The starting design was an 83-residue helical minibinder directed against an invasion associated locus B family protein from Labrys.

Target sequence: MAAPRKPKAEAPAPAAAGGAQPTPLGQFGDWQAFQNGTAKGKSCFAITSPKDRKPARLKRDPATLFITRRPGEGVKNELSMITGFGMKDGGDATLKVGRSSFTLYTKGSNAWVKNAAEEGTVVNTLRKSREAVFTGASKRGNRTTDRYSLDGLPQALDAITKGCP

Starting binder sequence: MSEKERLLAEARRLSEELLALLDRHPGPEKAEEISGYFGAIAYLAEVAPPEDDPDLRFALRRVRLRYTWWQARNLGPYEFRAQ

Co-folded model of the target and the binder:
């Protein structure tokens, strides 16, 4: 028999680990860093919002860019994005960083670096740059551009490395 | 079906339900329900790791991202820049 569709926090043992608000590790320029959870389930993330979104009149939910560490899973540099709108399946999504351009995989309103082997390179490039520009297409065909400041990112990444070594 | 297969099917089902719930942009009043889903999913993935199920591993990756974003937005202390 399947569990109820609307579970309360009645799962055995581990349920409360994800219920608390994340713990701040600091604000570093335009970036904030947090620790979430404890022990084996611990994660740390650096987070920012866009400085500019085009087209300006397109209504959509807030966008957010994350870089995440989850030591219990061996994750060191997971770049992920909440785009704030439904993405075109198989569309061209890119993150332009300095002179480099990286392909993103999209699903729903989320994006990740398509080639996981490149994640270290992407993050190292971000550390050396002032701006990252996301370009992608919505399900409705709107091409959008979100510009992210990278001011403070190196310090935020140092903080999440300290929090989640 | 085996016990592991049953647990993995349950993890997939709960993951799909939580993602659908989060797509409706629930407020902090749903915190107990959302954390309950997340706790159950996390528990199932711990006791029945989806080593041979890349689709479920990816679904868990989505669940973690969307839940973390929901926490940050609705429970603080992160303040999102006006957009």
């Amino acid at each position: 028999m399947a569990a109820p569709r609307k579970p309360k926090a009645e799962a055995p043992a581990p349920a409360a680990a994800g219920g608390a608000q994340p713990t701040p590790l600091g604000q570093f320029g335009d970036w904030q860093a947090f620790q979430n959870g404890t022990a084996k389930g611990k994660s740390c993330f650096a987070i920012t919002s866009p400085k500019d979104r085009k087209p300006a009149r397109l209504k959509r939910d807030p966008a957010t860019l994350f870089i995440t560490r989850r030591p219990g899973e061996g994750v060191k540099n997971e770049l992920s994005m909440i785009t704030g709108f439904g993405m075109k399946d198989g569309g061209d999504a890119t993150l332009k960083v300095g002179r480099s351009s990286f392909t993103l995989y999209t699903k729903g309103s989320n994006a990740w670096v398509k080639n996981a082997a490149e994640e270290g390179t992407v993050v190292n490039t971000l550390r050396k740059s002032r701006e990252a520009v996301f370009t992608g297409a919505s399900k409705r065909g709107n091409r959008t551009t979100d510009r992210y400041s990278l001011d403070g990112l190196p310090q935020a990444l140092d903080a999440i490395t300290k929090g989640c070594p | 079906m085996s016990e592991k297969e049953r647990l993995l099917a349950e993890a997939r089902r709960l993951s799909e339900e939580l993602l659908a719930l989060l797509d409706r942009h629930p407020g902090p009043e749903k915190a107990e329900e959302i954390s309950g889903y997340f706790g159950a999913i996390a528990y199932l993935a711990e006791v029945a790791p989806p080593e041979d199920d890349p689709d479920l591993r990816f679904a868990l990756r989505r669940v973690r991202l969307r839940y973390t974003w929901w926490q940050a937005r609705n429970l603080g202390p992160y303040e999102f820049r006006a957009q």

All structures and effects described here came from a structure prediction model, and real binding may differ.

The binder lay with its third helix across the target's β-strands. In the middle of that helix, L65, T68 and W69 covered a largely hydrophobic surface that included target F45, F66, I82 and W112. Toward one end, binder R61 formed salt bridges with target E78 and E119, and binder R64 formed another with E73. Toward the other, binder Q71 reached the target's N-terminal loop, and the binder's tail continued over the strands. Each variant was made from, and compared with, the best design so far, called the baseline.

The first variant combined Y37D, W69F, Q71N and L75T. Y37, in helix 2, had no lasting contact, whereas W69 lay against target T64, F66 and I82 and hydrogen-bonded to T64. Q71 touched target P22 and bonded to N36 and the backbone of G18 and A20, and the backbone of L75 bonded to target Q21. The variant ranked far lower and was discarded. The model could not place it reliably on the target. Smaller side chains at 69 and 71 may have fallen short of their partners, but no single change could be blamed.

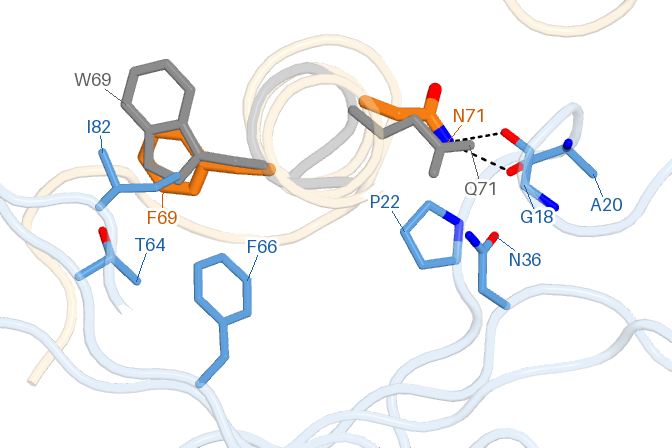
W69F and Q71N are shown near target P22, N36, T64, F66 and I82, with old side chains in gray, new ones in orange and target residues in blue. Only one of the repeated predictions is pictured each time, with dashes for its possible hydrogen bonds; the text goes by what most predictions agree on, which may be fewer bonds.

F58I replaced an aromatic ring in helix 3 that had rested against target Y105, K107 and W112. The calculation favored this variant, and it became the baseline. I58 kept only the contact with K107, but binder R62 gained a hydrogen bond to target N110, and binder R66 and F80 reached target I82 and I47, respectively. A few other contacts were lost. The smaller side chain may have let the helix settle better as a whole.

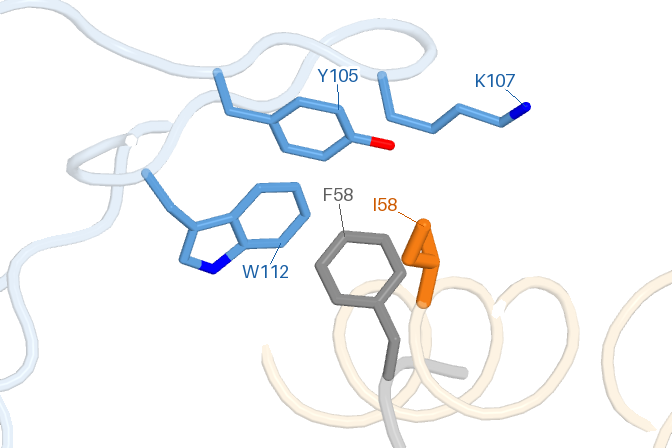
F58I is shown beside target Y105, K107 and W112.

S35D put a negative charge on helix 2, where the serine had no regular partner on the target. Predicted affinity was essentially unchanged, and the baseline was kept. The aspartate also stayed clear of the target, which probably explained the tolerance. Binder L65 lost its contact with target W112 at no evident cost.

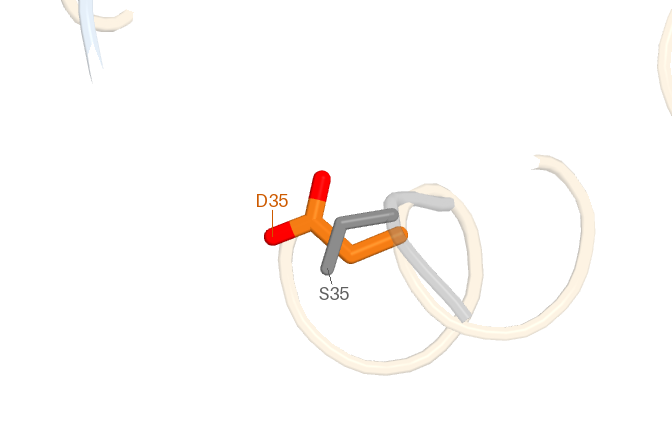
S35D is shown with no target residue near enough to draw.

E32P introduced proline at another helix 2 position without a stable target contact. The variant ranked about level with the baseline and was not adopted. The proline found no steady partner, although the binder shifted and its L65 again parted from target W112. Proline often disrupts helices, but this site seemed to accommodate it.

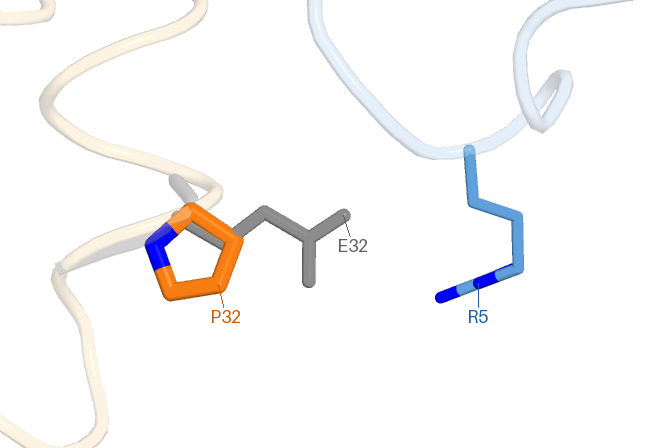
E32P is shown with target R5.

Q71Y placed an aromatic ring where glutamine had touched target P22 and hydrogen-bonded to G18, A20 and N36. Predicted affinity decreased sharply, so glutamine stayed. The tyrosine lay along target A20, Q21 and P22 and bonded to the backbone of the first two, but the bonds to G18 and N36 disappeared and the binder moved. Glutamine's amide apparently linked the target's loop to a strand in a way that tyrosine could not.

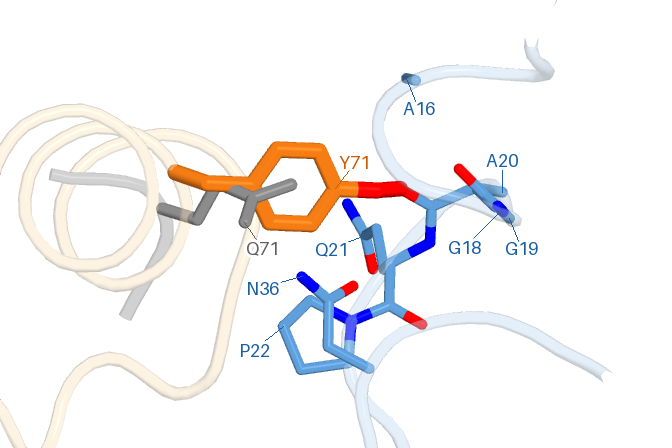
Q71Y is shown with target G18 through P22 and N36.

R62A, R66Y, Q71E and A72G were made together in helix 3. R62 had contacted target K107, N110 and W112, R66 had touched I82, Q71 had bridged the loop and N36, and A72 had touched F45. The combination was strongly disfavored and set aside. No dependable binding arrangement emerged. Glutamate lacks the hydrogen bond donor of glutamine's side chain, and glycine tends to weaken helices, so either could have contributed, as could the loss of the arginines.

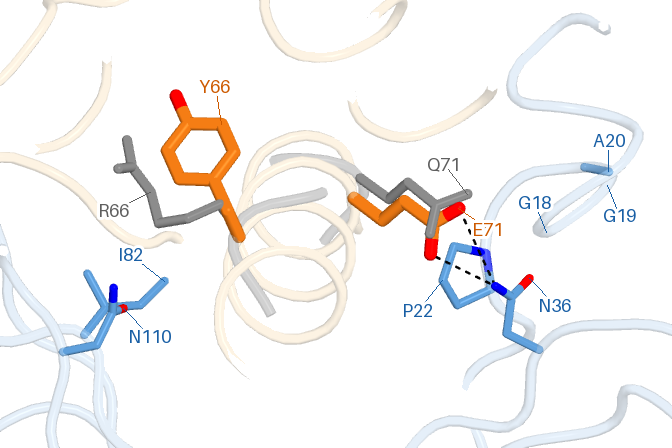
Q71E and R66Y are shown with target G18, A20, P22, N36, I82 and N110.

G39A added a methyl group to helix 2, where glycine had only grazed target P14. The ranking hardly moved, and the change was not retained. Alanine made fuller contact with P14, and the backbone of binder Q83 bonded to target R53, but these peripheral gains seemed to count for little.

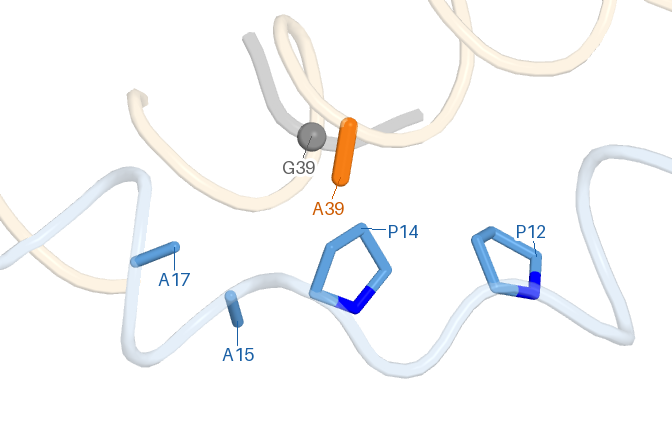
G39A is shown near target P12, P14, A15 and A17.

Another variant carried E32W, L65M, Y67N and Q71S. E32 had no steady partner, while L65 sat among target F66, S80, I82, N110 and W112. Y67 and Q71 both bonded to the backbone of target G18, and Q71 also to A20 and N36. The variant ranked well below the baseline, which stood. Its position on the target was uncertain. Disturbing the hydrophobic center and the loop contacts at once was a plausible cause, though the effects could not be separated.

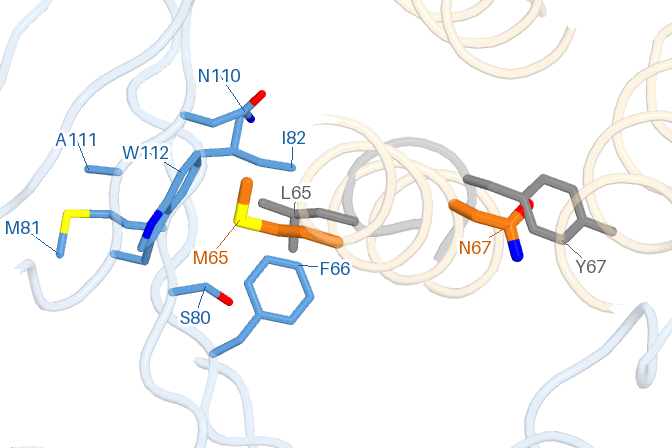
L65M and Y67N are shown with target F66, S80, I82, N110 and W112.

R61I substituted a branched hydrocarbon for the arginine that paired with target E78 and E119 and leaned on W112. The calculation strongly disfavored it, and arginine was kept. The model no longer settled on a bound arrangement. Isoleucine offered no charge to the two glutamates, which suggested that hydrophobic contact could not replace the salt bridges.

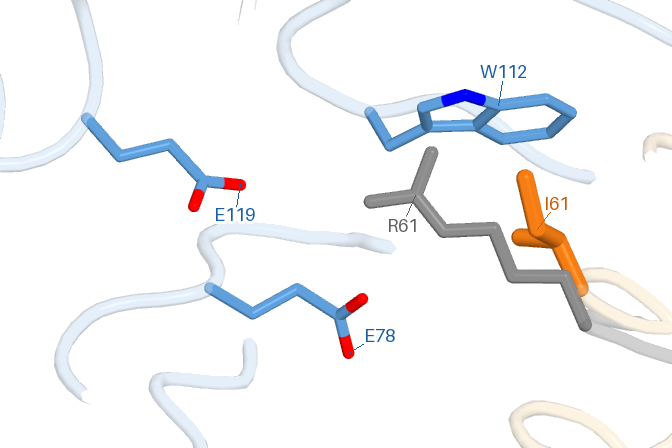
R61I is shown with target E78, W112 and E119.

E32Q, R61A, R64W and L65K came next as a group. E32 lay outside the steady interface, R61 paired with target E78 and E119, R64 paired with E73 beside the like-charged R70, and L65 filled the site around F66 and I82. A large decrease in predicted affinity ruled the group out. No trustworthy complex was obtained. Removing salt bridges while placing a charge against a hydrophobic surface was probably costly on both counts.

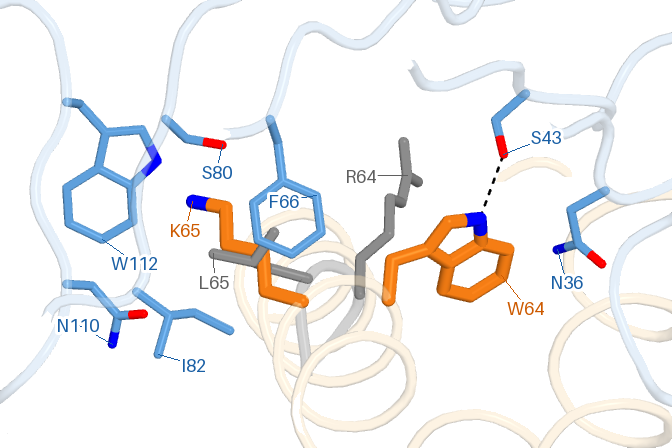
L65K and R64W are shown with target residues including F66, S80, I82 and W112.

L65M was then made alone, at the leucine surrounded by target F66, S80, I82, N110 and W112. Despite being chemically conservative, it ranked far lower and was dropped. Methionine still touched F66, S80 and N110 but lost I82 and W112 as the binder shifted. Because the W112 contact had been lost harmlessly before, the likelier explanation was that leucine's branched shape fitted against I82 and held the helix in position.

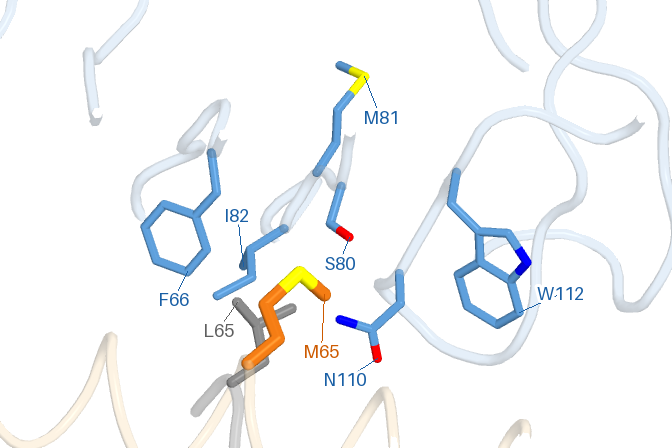
L65M is shown among target F66, S80, M81, I82, N110 and W112.

H25Y, R62Y, Y67Q and Y78V altered several parts of the interface. H25 had hydrogen-bonded to target D61, R62 to N110 and Y67 to the backbone of G18, while Y78 had rested on Q32 and F34. Predicted affinity fell steeply, leaving the baseline in place. The binder could not be positioned with any certainty, so the contacts did not reveal which change mattered most.

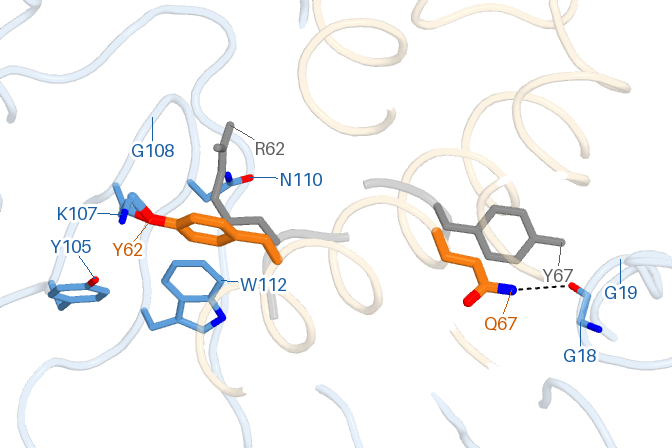
R62Y and Y67Q are shown near target G18, K107, N110 and W112.

R61Q offered a polar but neutral side chain in place of the arginine that met target E78, E119 and W112. This too ranked far lower and was rejected. Again there was no reliable placement. Since both isoleucine and glutamine fared poorly, the site appeared to need arginine's positive charge, its reach, or both.

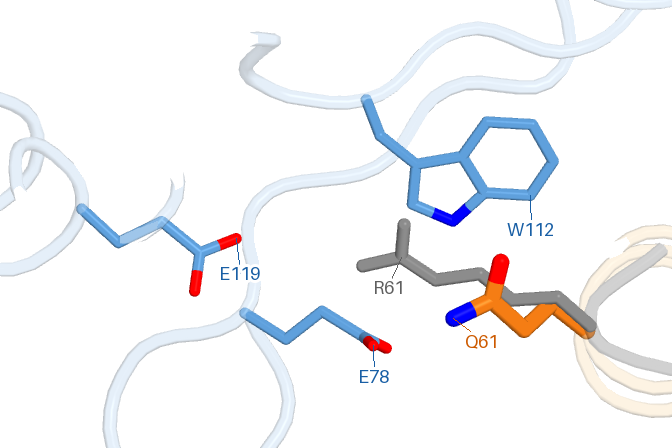
R61Q is shown with target E78, W112 and E119.

R66H changed a helix 3 arginine that lay against target I82. Predicted affinity increased, and R66H joined F58I in the baseline. Histidine preserved the I82 contact and also touched and hydrogen-bonded to target N110, while binder L65 lost contact with N110 and W112. A compact polar ring probably suited this boundary between hydrophobic and polar surface.

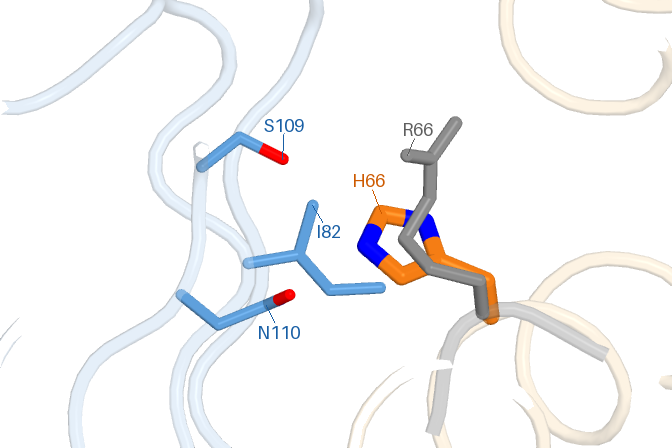
R66H is shown beside target I82, S109 and N110.

E33K, L44K, R81E and Q83E redistributed charge over helix 2 and the tail. L44 had no persistent contact, and the others only brushed the target: E33 at K6, R81 at S49, and Q83 at P50 and K51. The calculation showed no clear preference, so none was carried forward. The binder shifted, its new glutamates skimmed the target's N-terminus, and its Y78 met target K6. Neither lysine engaged the target. These positions were probably too loosely involved to matter much.

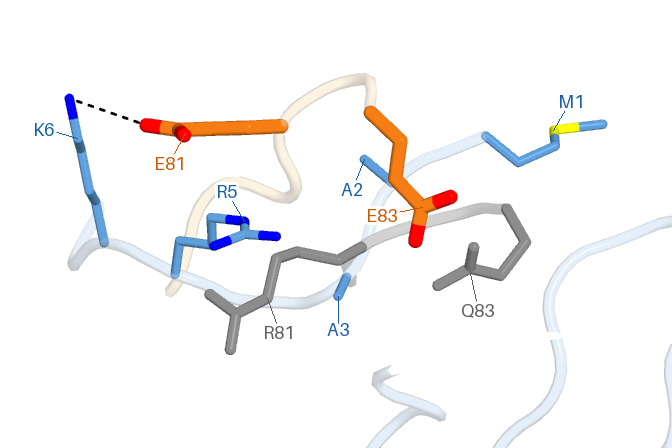
Q83E and R81E are shown near target M1, A3, R5 and K6, with the old binder superimposed on the new pose.

A further variant combined R24E, E32P, W69M and A72L. R24, in helix 1, and E32 had no steady contacts. W69 covered target T64, F66 and I82 and bonded to T64, and A72 touched F45. The variant ranked higher, and all four changes entered the baseline. M69 kept the tryptophan's neighbors without its hydrogen bond, and L72 extended to target P22 and F34 as well as F45. Binder E24 and P32 remained unengaged, while F38 met target A17 and L65 regained N110 and W112. Fuller hydrophobic coverage by the 69 and 72 pair was a reasonable explanation, but neither change was tested alone.

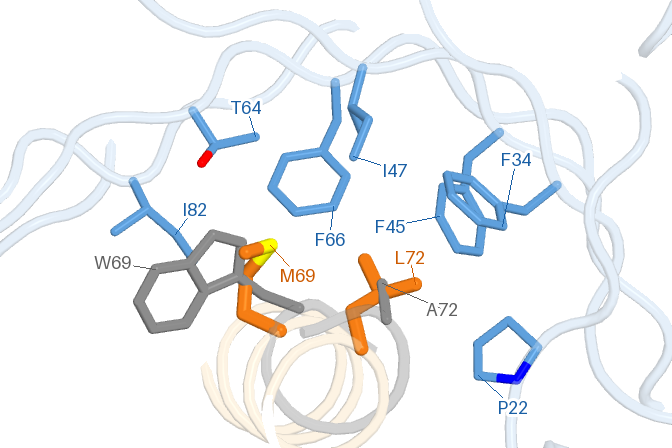
W69M and A72L are shown with target P22, F34, F45, T64, F66 and I82.

This design was the best overall. It carried R24E, E32P, F58I, R66H, W69M and A72L, ranked far above the start, and had a confidently predicted interface.

Final binder sequence: MSEKERLLAEARRLSEELLALLDEHPGPEKAPEISGYFGAIAYLAEVAPPEDDPDLRIALRRVRLHYTMWQLRNLGPYEFRAQ

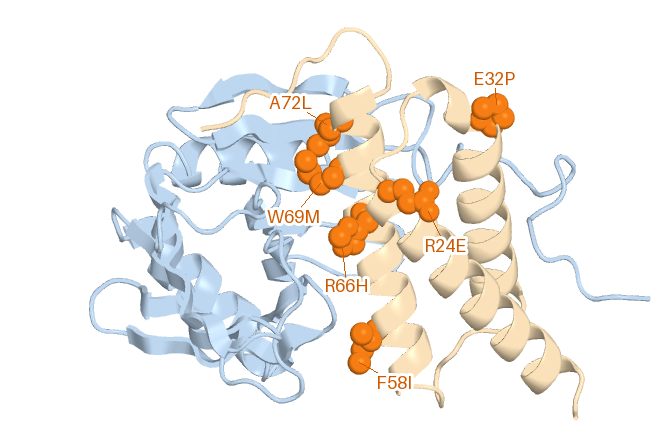
The final complex is shown with the target in pale blue, the binder in pale orange and the side chains that differ from the start as orange spheres.

For this target, the predictions favored a helix laid across the strands, with a hydrophobic center and specific polar contacts on either side. The clearest preferences on the binder were arginine at 61 facing target E78, leucine at 65 against F66 and I82, and glutamine at 71 beside P22 and N36. Isoleucine was preferred to phenylalanine at 58, near target K107, and histidine to arginine at 66, where it finally bonded to target S109 and N110. Methionine at 69 and leucine at 72 were favored as part of a group, covering the surface from target F66 to F34. Changes confined to helix 2 and the tip of the tail made little difference. The changes to avoid, according to the predictions, were removing the charge at 61, replacing the leucine at 65 even with methionine, and exchanging the amide at 71 for a bulky ring.